Engineer: The target is 2-iminobutanoate/2-iminopropanoate deaminase: MNEAIKTEKAPKAVGAYSQAIKAGGYLYTSGQIPIDPKTGVFVEGGVEAQTKQVMENLKQVIQEAGLDFDDVIKTTIYILDMGDFAAVNKVYEQYFTKTLPARSCVGVASLPKGALVEIELVASYQNK

The starting binder is a nanobody: AVQLQASGGGFVQPGGSLRLSCAASGFTVRDNQTGWFRQAPGKEREFVSYILNDDGSTYYEDSVKGRFTISRDNSKNTVYLQMNSLRAEDTATYYCAAMINSREEKIYKRYWGQGTQVTVSS

Folding the sequences together gives this model.
Amino acid sequence: MNEAIKTEKAPKAVGAYSQAIKAGGYLYTSGQIPIDPKTGVFVEGGVEAQTKQVMENLKQVIQEAGLDFDDVIKTTIYILDMGDFAAVNKVYEQYFTKTLPARSCVGVASLPKGALVEIELVASYQNK
Amino acid sequence: AVQLQASGGGFVQPGGSLRLSCAASGFTVRDNQTGWFRQAPGKEREFVSYILNDDGSTYYEDSVKGRFTISRDNSKNTVYLQMNSLRAEDTATYYCAAMINSREEKIYKRYWGQGTQVTVSS
Repeated sequence: MNEAIKTEKAPKAVGAYSQAIKAGGYLYTSGQIPIDPKTGVFVEGGVEAQTKQVMENLKQVIQEAGLDFDDVIKTTIYILDMGDFAAVNKVYEQYFTKTLPARSCVGVASLPKGALVEIELVASYQNK
Repeated sequence: AVQLQASGGGFVQPGGSLRLSCAASGFTVRDNQTGWFRQAPGKEREFVSYILNDDGSTYYEDSVKGRFTISRDNSKNTVYLQMNSLRAEDTATYYCAAMINSREEKIYKRYWGQGTQVTVSS
């Protein structure tokens, strides 16, 4: 039986998905967009502000699952405008201080609710 | 131009009710997030409620949950805040706000209306 992760410190799942699923020694998160979990709307600002909120949302989900960013093995970054990659990366890189996860970054035609960035990750319980 | 006109404030006794209205122009409440903030004297402006542009999902600050209800009328481009079971600590200037996505500028901007005073006192 797969274990679903749920926390009020990240945006609530408002559909047929979980914030994260623990299975097989790994944690798989839903993609996060820059919703402030207290207000339900995006943070004010542009792509750097949005990336910060996305990473903070991911932080709350993985902490609820007993992990931190050092446990992350893969990230996938969805960007609406690839011209924003440097700005996204500037914020993203601040969350990783040891072995960097594998990373994909792709440009997409649209993101939910007009987000500029969405990020999902996979983390491992191997070192717990 | 984006405009938000709030009305419906006044004096009310504890336990009473008020209904605030926010008439919007320059954007549609259906397609954007519109809500309410409040500011008591000497305090910072704080979030009260938003109604979202998708299926009309609503969010509330914890202290007002269960007592306040946000709603909208898309045909009148208006958002409402029904405030029930009012308490002295609800006394504040209430501001209508909209969070509008400027996709071309790649930024979310918040716009404010003028405030309407709500005073809860016996």

Where does it sit?

Analyst: Mainly along the target loop from K38 to G46, with further contacts around target D81, D84, K113 and L116. Numbering runs sequentially along each chain, without an antibody scheme. All structures here are predicted, and the binding verdicts are computed from them, not measured.

Engineer: The first candidate is L52→I/Y59→R/Y108→R. In the binder's CDR2, L52 touches target G40, and Y59 touches T39 and G40. In CDR3, Y108 rests against target F42 and hydrogen-bonds to the G45 and K113 backbones. What do these swaps do to binding?

Analyst: They are predicted to impair it severely, so the start remains the working design. No reliable bound arrangement emerges, which leaves no contacts to show which swap is responsible.

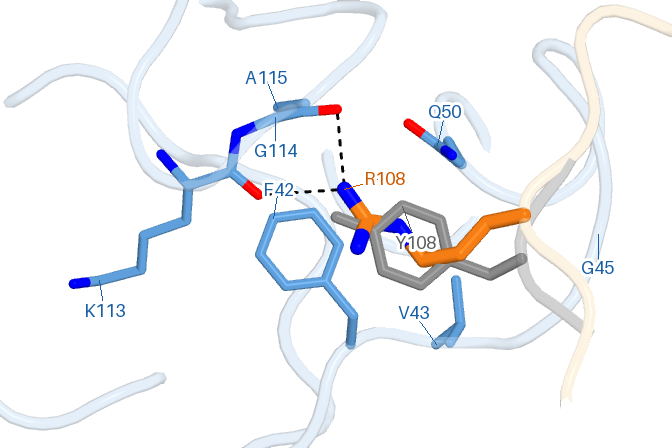
Y108→R near target F42, G45 and K113, with the old side chain gray, the new one orange and target residues blue. The close-ups each come from a single predicted structure, whose polar contacts are dashed; some don't hold up in repeat predictions, and the text doesn't count them.

Engineer: Suppose Y59→T alone replaces that ring over target T39 and G40. Would the binder be poorer?

Analyst: No, it is predicted to be better, and this becomes the working design. T59 still touches target T39 and adds a hydrogen bond to its backbone, so a short hydroxyl side chain seems to suit this turn. Binder F47 also reaches target K38, and binder I107 reaches G46.

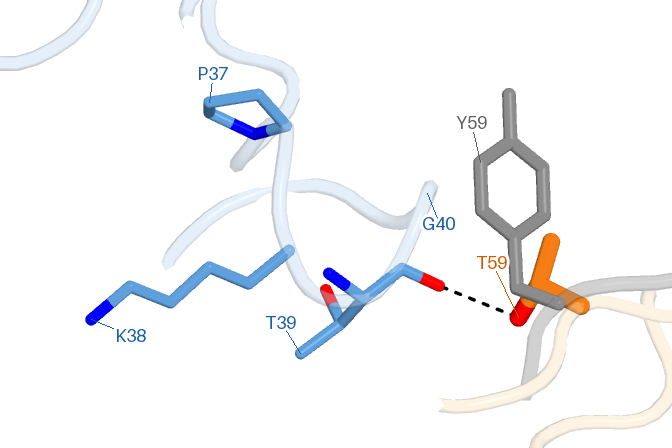
Y59→T beside target K38, T39 and G40.

Engineer: Binder I107 now lies against target G45 and G46. Is the I107→T candidate stronger or weaker?

Analyst: Neither; predicted binding is about equal, so I107 stays. Threonine hydrogen-bonds to both glycine backbones, while binder R110 loses its packing against target E44. The polar gains may simply offset the lost packing.

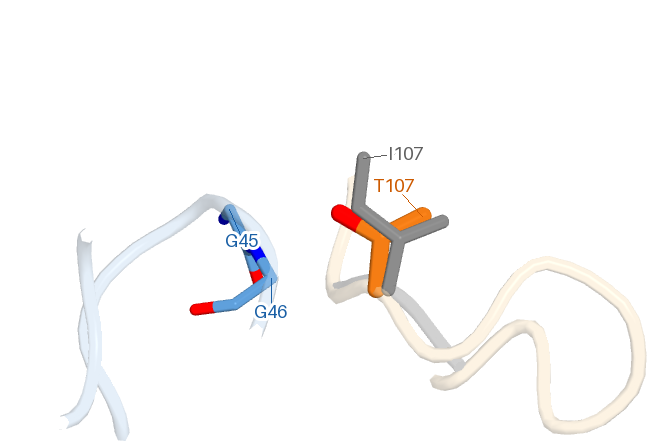
I107→T beside target G45 and G46.

Engineer: What is the net effect of M99→P in CDR3, where methionine leans on target E44?

Analyst: A predicted loss in binding, so M99 stays. Proline only grazes target V41, and the binder's contacts from K106 to target L116 and from I107 to G46 disappear. Its short, rigid ring may both lose reach and shift CDR3.

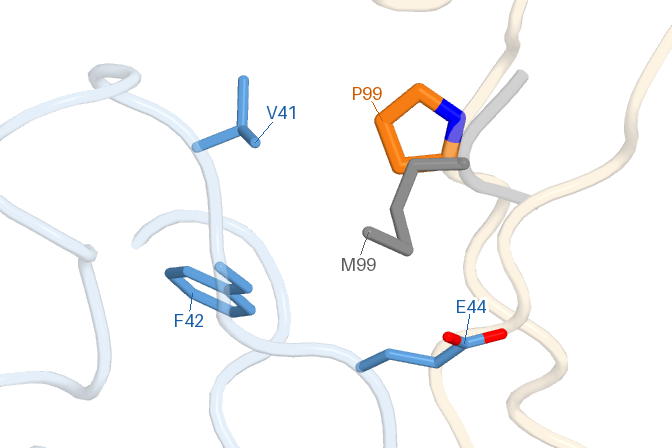
M99→P near target V41, F42 and E44.

Engineer: In the working design, L52 touches target V41 and M99 touches E44, while K106 forms salt bridges with target D81 and D84 and lies against L116. Explain what L52→Y/M99→R/K106→H does.

Analyst: It sharply impairs predicted binding and is set aside, with no dependable placement on the target. Histidine is shorter than lysine and mostly neutral, so it would probably serve the two aspartates poorly, but either other swap could also be at fault.

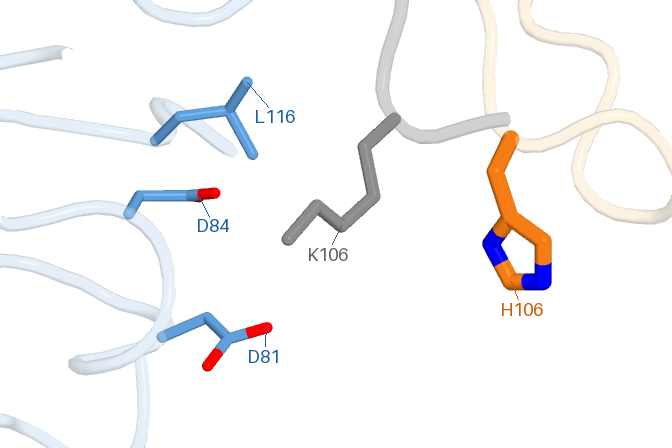
K106→H laid onto the earlier design's pose, near target D81, D84 and L116.

Engineer: Suppose we have L52→N/I107→E/Y108→V. The leucine touches target V41, the isoleucine G45 and G46, and the tyrosine F42, G45 and K113. Is that a poorer binder?

Analyst: No, it is modelled as about equally good, and the working design stands. N52 hydrogen-bonds to the target G40 backbone, E107 touches G45, and V108 meets F42 and E44 while keeping the backbone bond to G45. Binder N101 gains a bond to target G114, but K106 leaves target L116. Gains and losses may cancel.

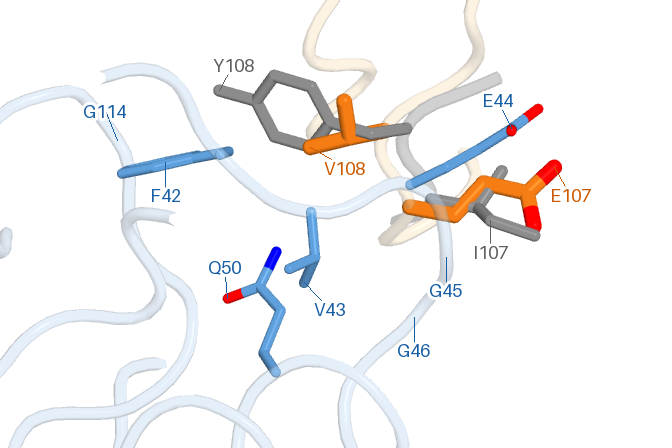
Y108→V and I107→E near target F42, E44 and G45.

Engineer: Y108→N/R110→K replaces that same tyrosine and an arginine that holds target E44 through packing, a salt bridge and a backbone hydrogen bond. Stronger or weaker?

Analyst: Stronger in the prediction, and both swaps enter the working design. N108 keeps the backbone bond to target G45 and trades the F42 and K113 contacts for a hydrogen bond to the V43 backbone. K110 holds target E44 as before, minus the salt bridge. The new bond may help, but neither swap can take the credit alone.

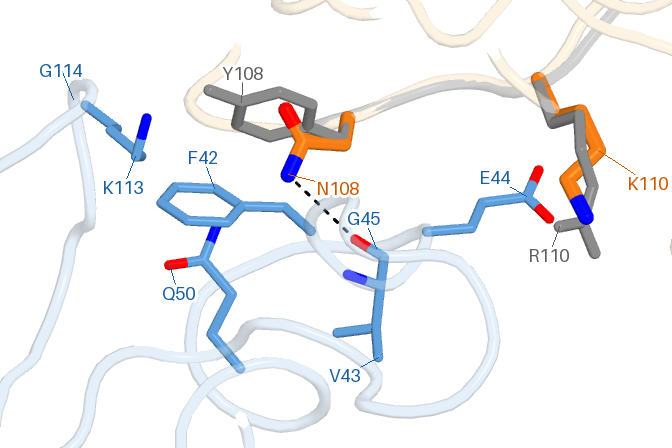
Y108→N and R110→K near target V43, E44 and G45.

Engineer: Binder M99 still rests on target E44. What is the net effect of M99→V?

Analyst: A large loss in predicted binding, so it is not kept. Valine only brushes target V41 and F42. In this setting, it seems too short to replace the contact that methionine makes.

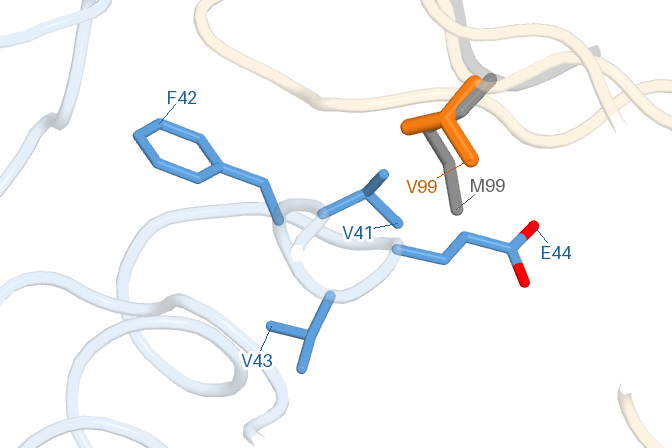
M99→V near target V41, F42 and E44.

Engineer: Binder Y50 covers target T39 and V41, and I107 touches target G45. What does Y50→N/I107→E do?

Analyst: It greatly impairs computed binding, gives no convincing complex and is dropped. Losing the aromatic surface is the likelier cause, since E107 is tolerated in an earlier candidate, though with different neighbours.

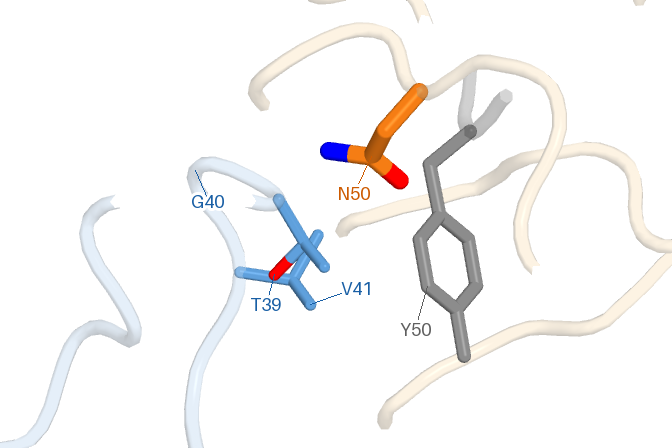
Y50→N beside target T39, G40 and V41.

Engineer: Consider L52→N/T59→Y/N108→V. The leucine now only skims target G40 and V41, the threonine bonds to T39, and the asparagine bonds to V43 and G45. Would binding be poorer?

Analyst: Yes, it is predicted to be poorer, so nothing carries forward. N52 hardly reaches the target, and Y59 covers target T39 and G40 without the hydrogen bond. V108 meets target F42 and E44 and keeps the G45 bond, while binder N101 gains one to G114. Reversing the helpful swap at 59 plausibly contributes to the loss.

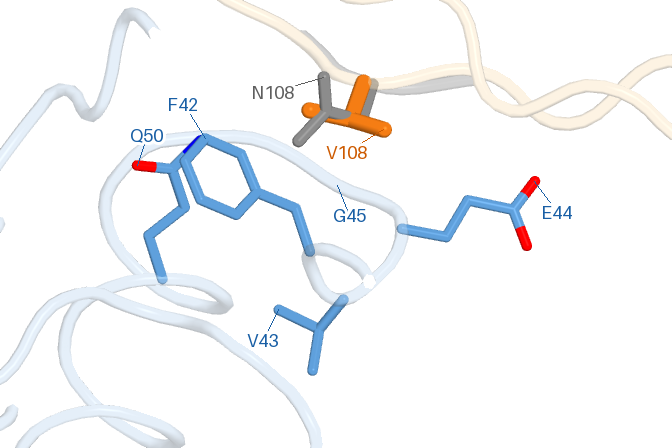
N108→V along target F42 to G45.

Engineer: Is M99→I, again replacing the methionine against target E44, stronger or weaker than the working design?

Analyst: Much weaker, by prediction, so M99 stays. Isoleucine makes only glancing contact with target V41, F42 and E44, and binder K110 loses its backbone bond to E44. Hydrophobicity alone seems insufficient, and a branched side chain may fit poorly in this version of CDR3.

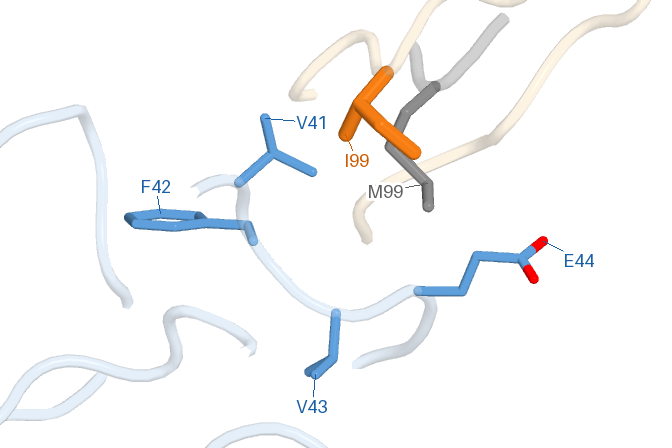
M99→I near target V41, F42 and E44.

Engineer: With N108 and K110 in place, binder I107 touches only target G45. What is the net effect of I107→T here?

Analyst: Essentially none on predicted binding, and the working design is unchanged. Threonine again bonds to the target G45 and G46 backbones, apparently an even exchange for isoleucine's nonpolar contact.

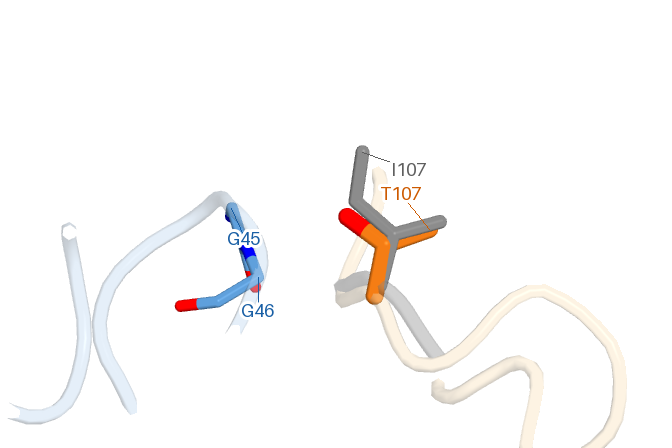
I107→T next to target G45 and G46.

Engineer: Explain what M99→V/I107→T/N108→V does. The methionine touches target E44, the isoleucine touches G45, and the asparagine bonds to V43 and G45.

Analyst: It enhances predicted binding, and all three swaps join the working design. V99 sits against target V41, T107 bonds to both glycines, and V108 lies along target F42, V43 and E44 with the G45 backbone bond intact. Binder N101 gains bonds to the target K113 and G114 backbones. Since M99→V alone is harmful and I107→T alone is neutral, the swaps appear to depend on each other, perhaps by letting CDR3 settle differently.

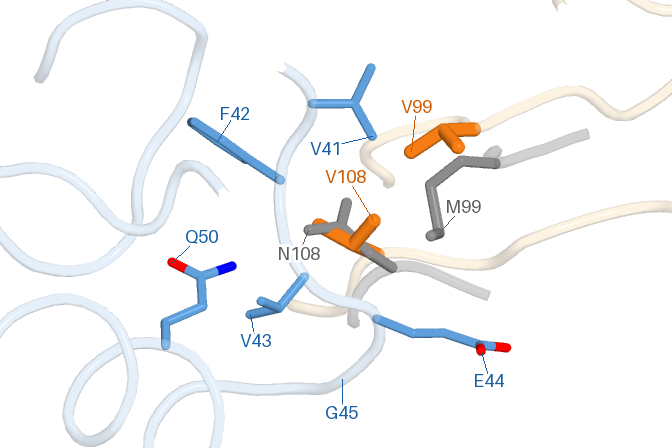
N108→V and M99→V along target V41 to G45.

Engineer: Suppose T59→N replaces the threonine that touches target T39 and bonds to its backbone. A poorer binder?

Analyst: Yes, poorer as modelled, so T59 stays. Asparagine makes the same contacts, so they do not explain the difference.

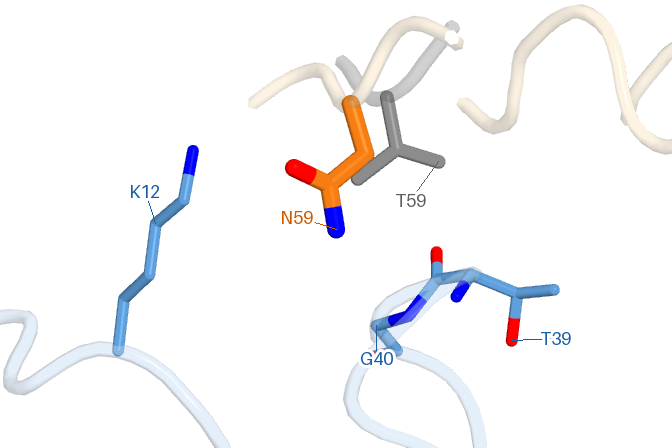
T59→N near target K12, T39 and G40.

Engineer: V108→N replaces the valine lying along target F42 to G45. Is that candidate stronger or weaker?

Analyst: Far weaker in the prediction, so V108 stays. Asparagine still touches target F42 and E44 and bonds to V43 and G45. Elsewhere, though, binder V99 loses target V41, N101 loses its bond to K113, and K110 loses its backbone bond to E44. This single swap suggests that V108 supports the surrounding CDR3 contacts when position 99 is valine.

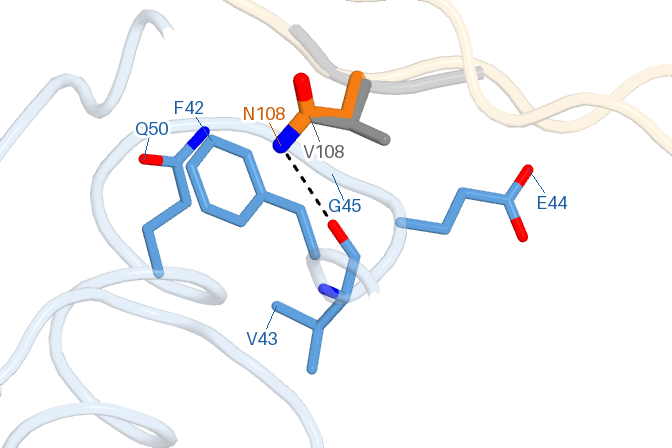
V108→N along target F42 to G45.

Engineer: Binder L52 skims target G40 and V41, N53 has no consistent contact, and N101 bonds to target K113 and G114. What is the net effect of L52→N/N53→S/N101→P?

Analyst: A large predicted loss in binding, so the working design stands. N52 and P101 only graze target K113, and S53 has no lasting contact either. Proline cannot donate hydrogen bonds, which makes position 101 the main suspect, though its effect is not isolated.

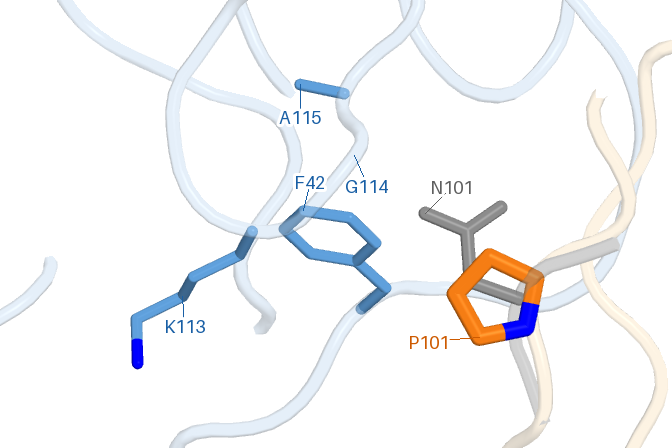
N101→P near target F42, K113 and G114.

Engineer: What does Y50→F/K106→A/V108→M do? The tyrosine covers target T39 and V41, the lysine meets D81, D84 and L116, and the valine runs along F42 to G45.

Analyst: It badly impairs predicted binding and is not kept. F50 retains only target V41, A106 only L116, and M108 only F42 and the G45 bond. Binder N101 loses both its bonds, although Q33 gains one to the target F42 backbone. The missing salt bridges and reduced packing could each contribute.

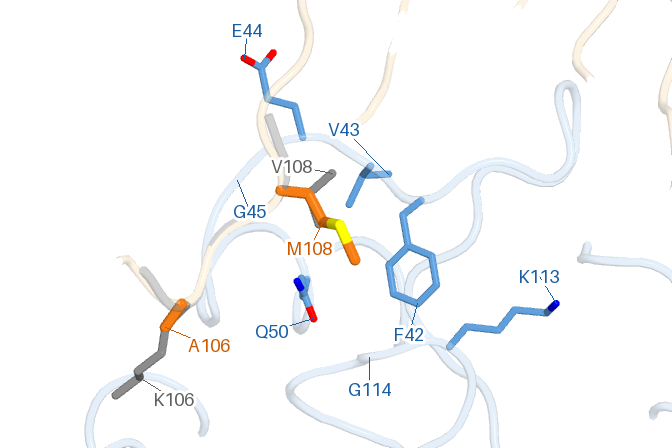
V108→M and K106→A, with target F42, E44, G45 and K113.

Engineer: Which design comes out best overall?

Analyst: The one carrying Y59→T/M99→V/I107→T/Y108→V/R110→K relative to the start. It has a confidently modelled interface and is predicted to bind far better than the starting nanobody: AVQLQASGGGFVQPGGSLRLSCAASGFTVRDNQTGWFRQAPGKEREFVSYILNDDGSTTYEDSVKGRFTISRDNSKNTVYLQMNSLRAEDTATYYCAAVINSREEKTVKKYWGQGTQVTVSS

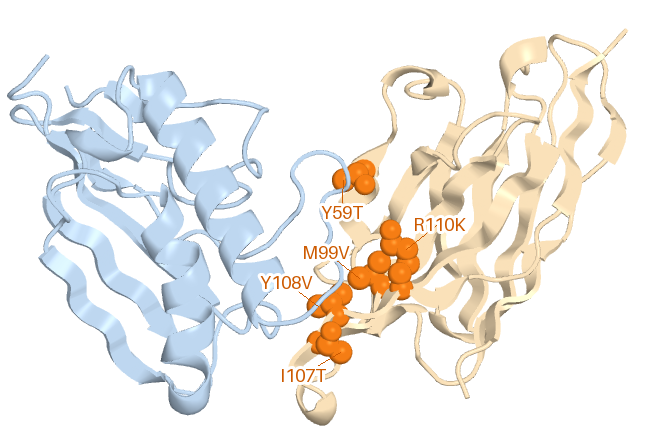
The whole final complex, with the target pale blue, the binder pale orange and side chains that differ from the start as orange spheres.

Engineer: What does this target want from a binder?

Analyst: The predictions favor close packing along its T39 to G46 loop, with hydrogen bonds to the exposed backbone. Binder Q33, F47 and an aromatic Y50 cover target T39 and V41, and threonine suits binder position 59 better than tyrosine or asparagine.

In CDR3, they favor compact valines at 99 and 108 together, a hydrogen-bond donor at 101 for target K113 and G114, and lysine at 106 for target D81 and D84. The evidence for 50, 101 and 106 comes only from combined swaps. Position 107 accepts isoleucine or threonine, and K110 holds target E44.

They disfavor proline at 99 and probably 101, removing the charge at 106, and valine or isoleucine at 99 while 108 is asparagine. Positions 99 and 108 are best chosen as a pair.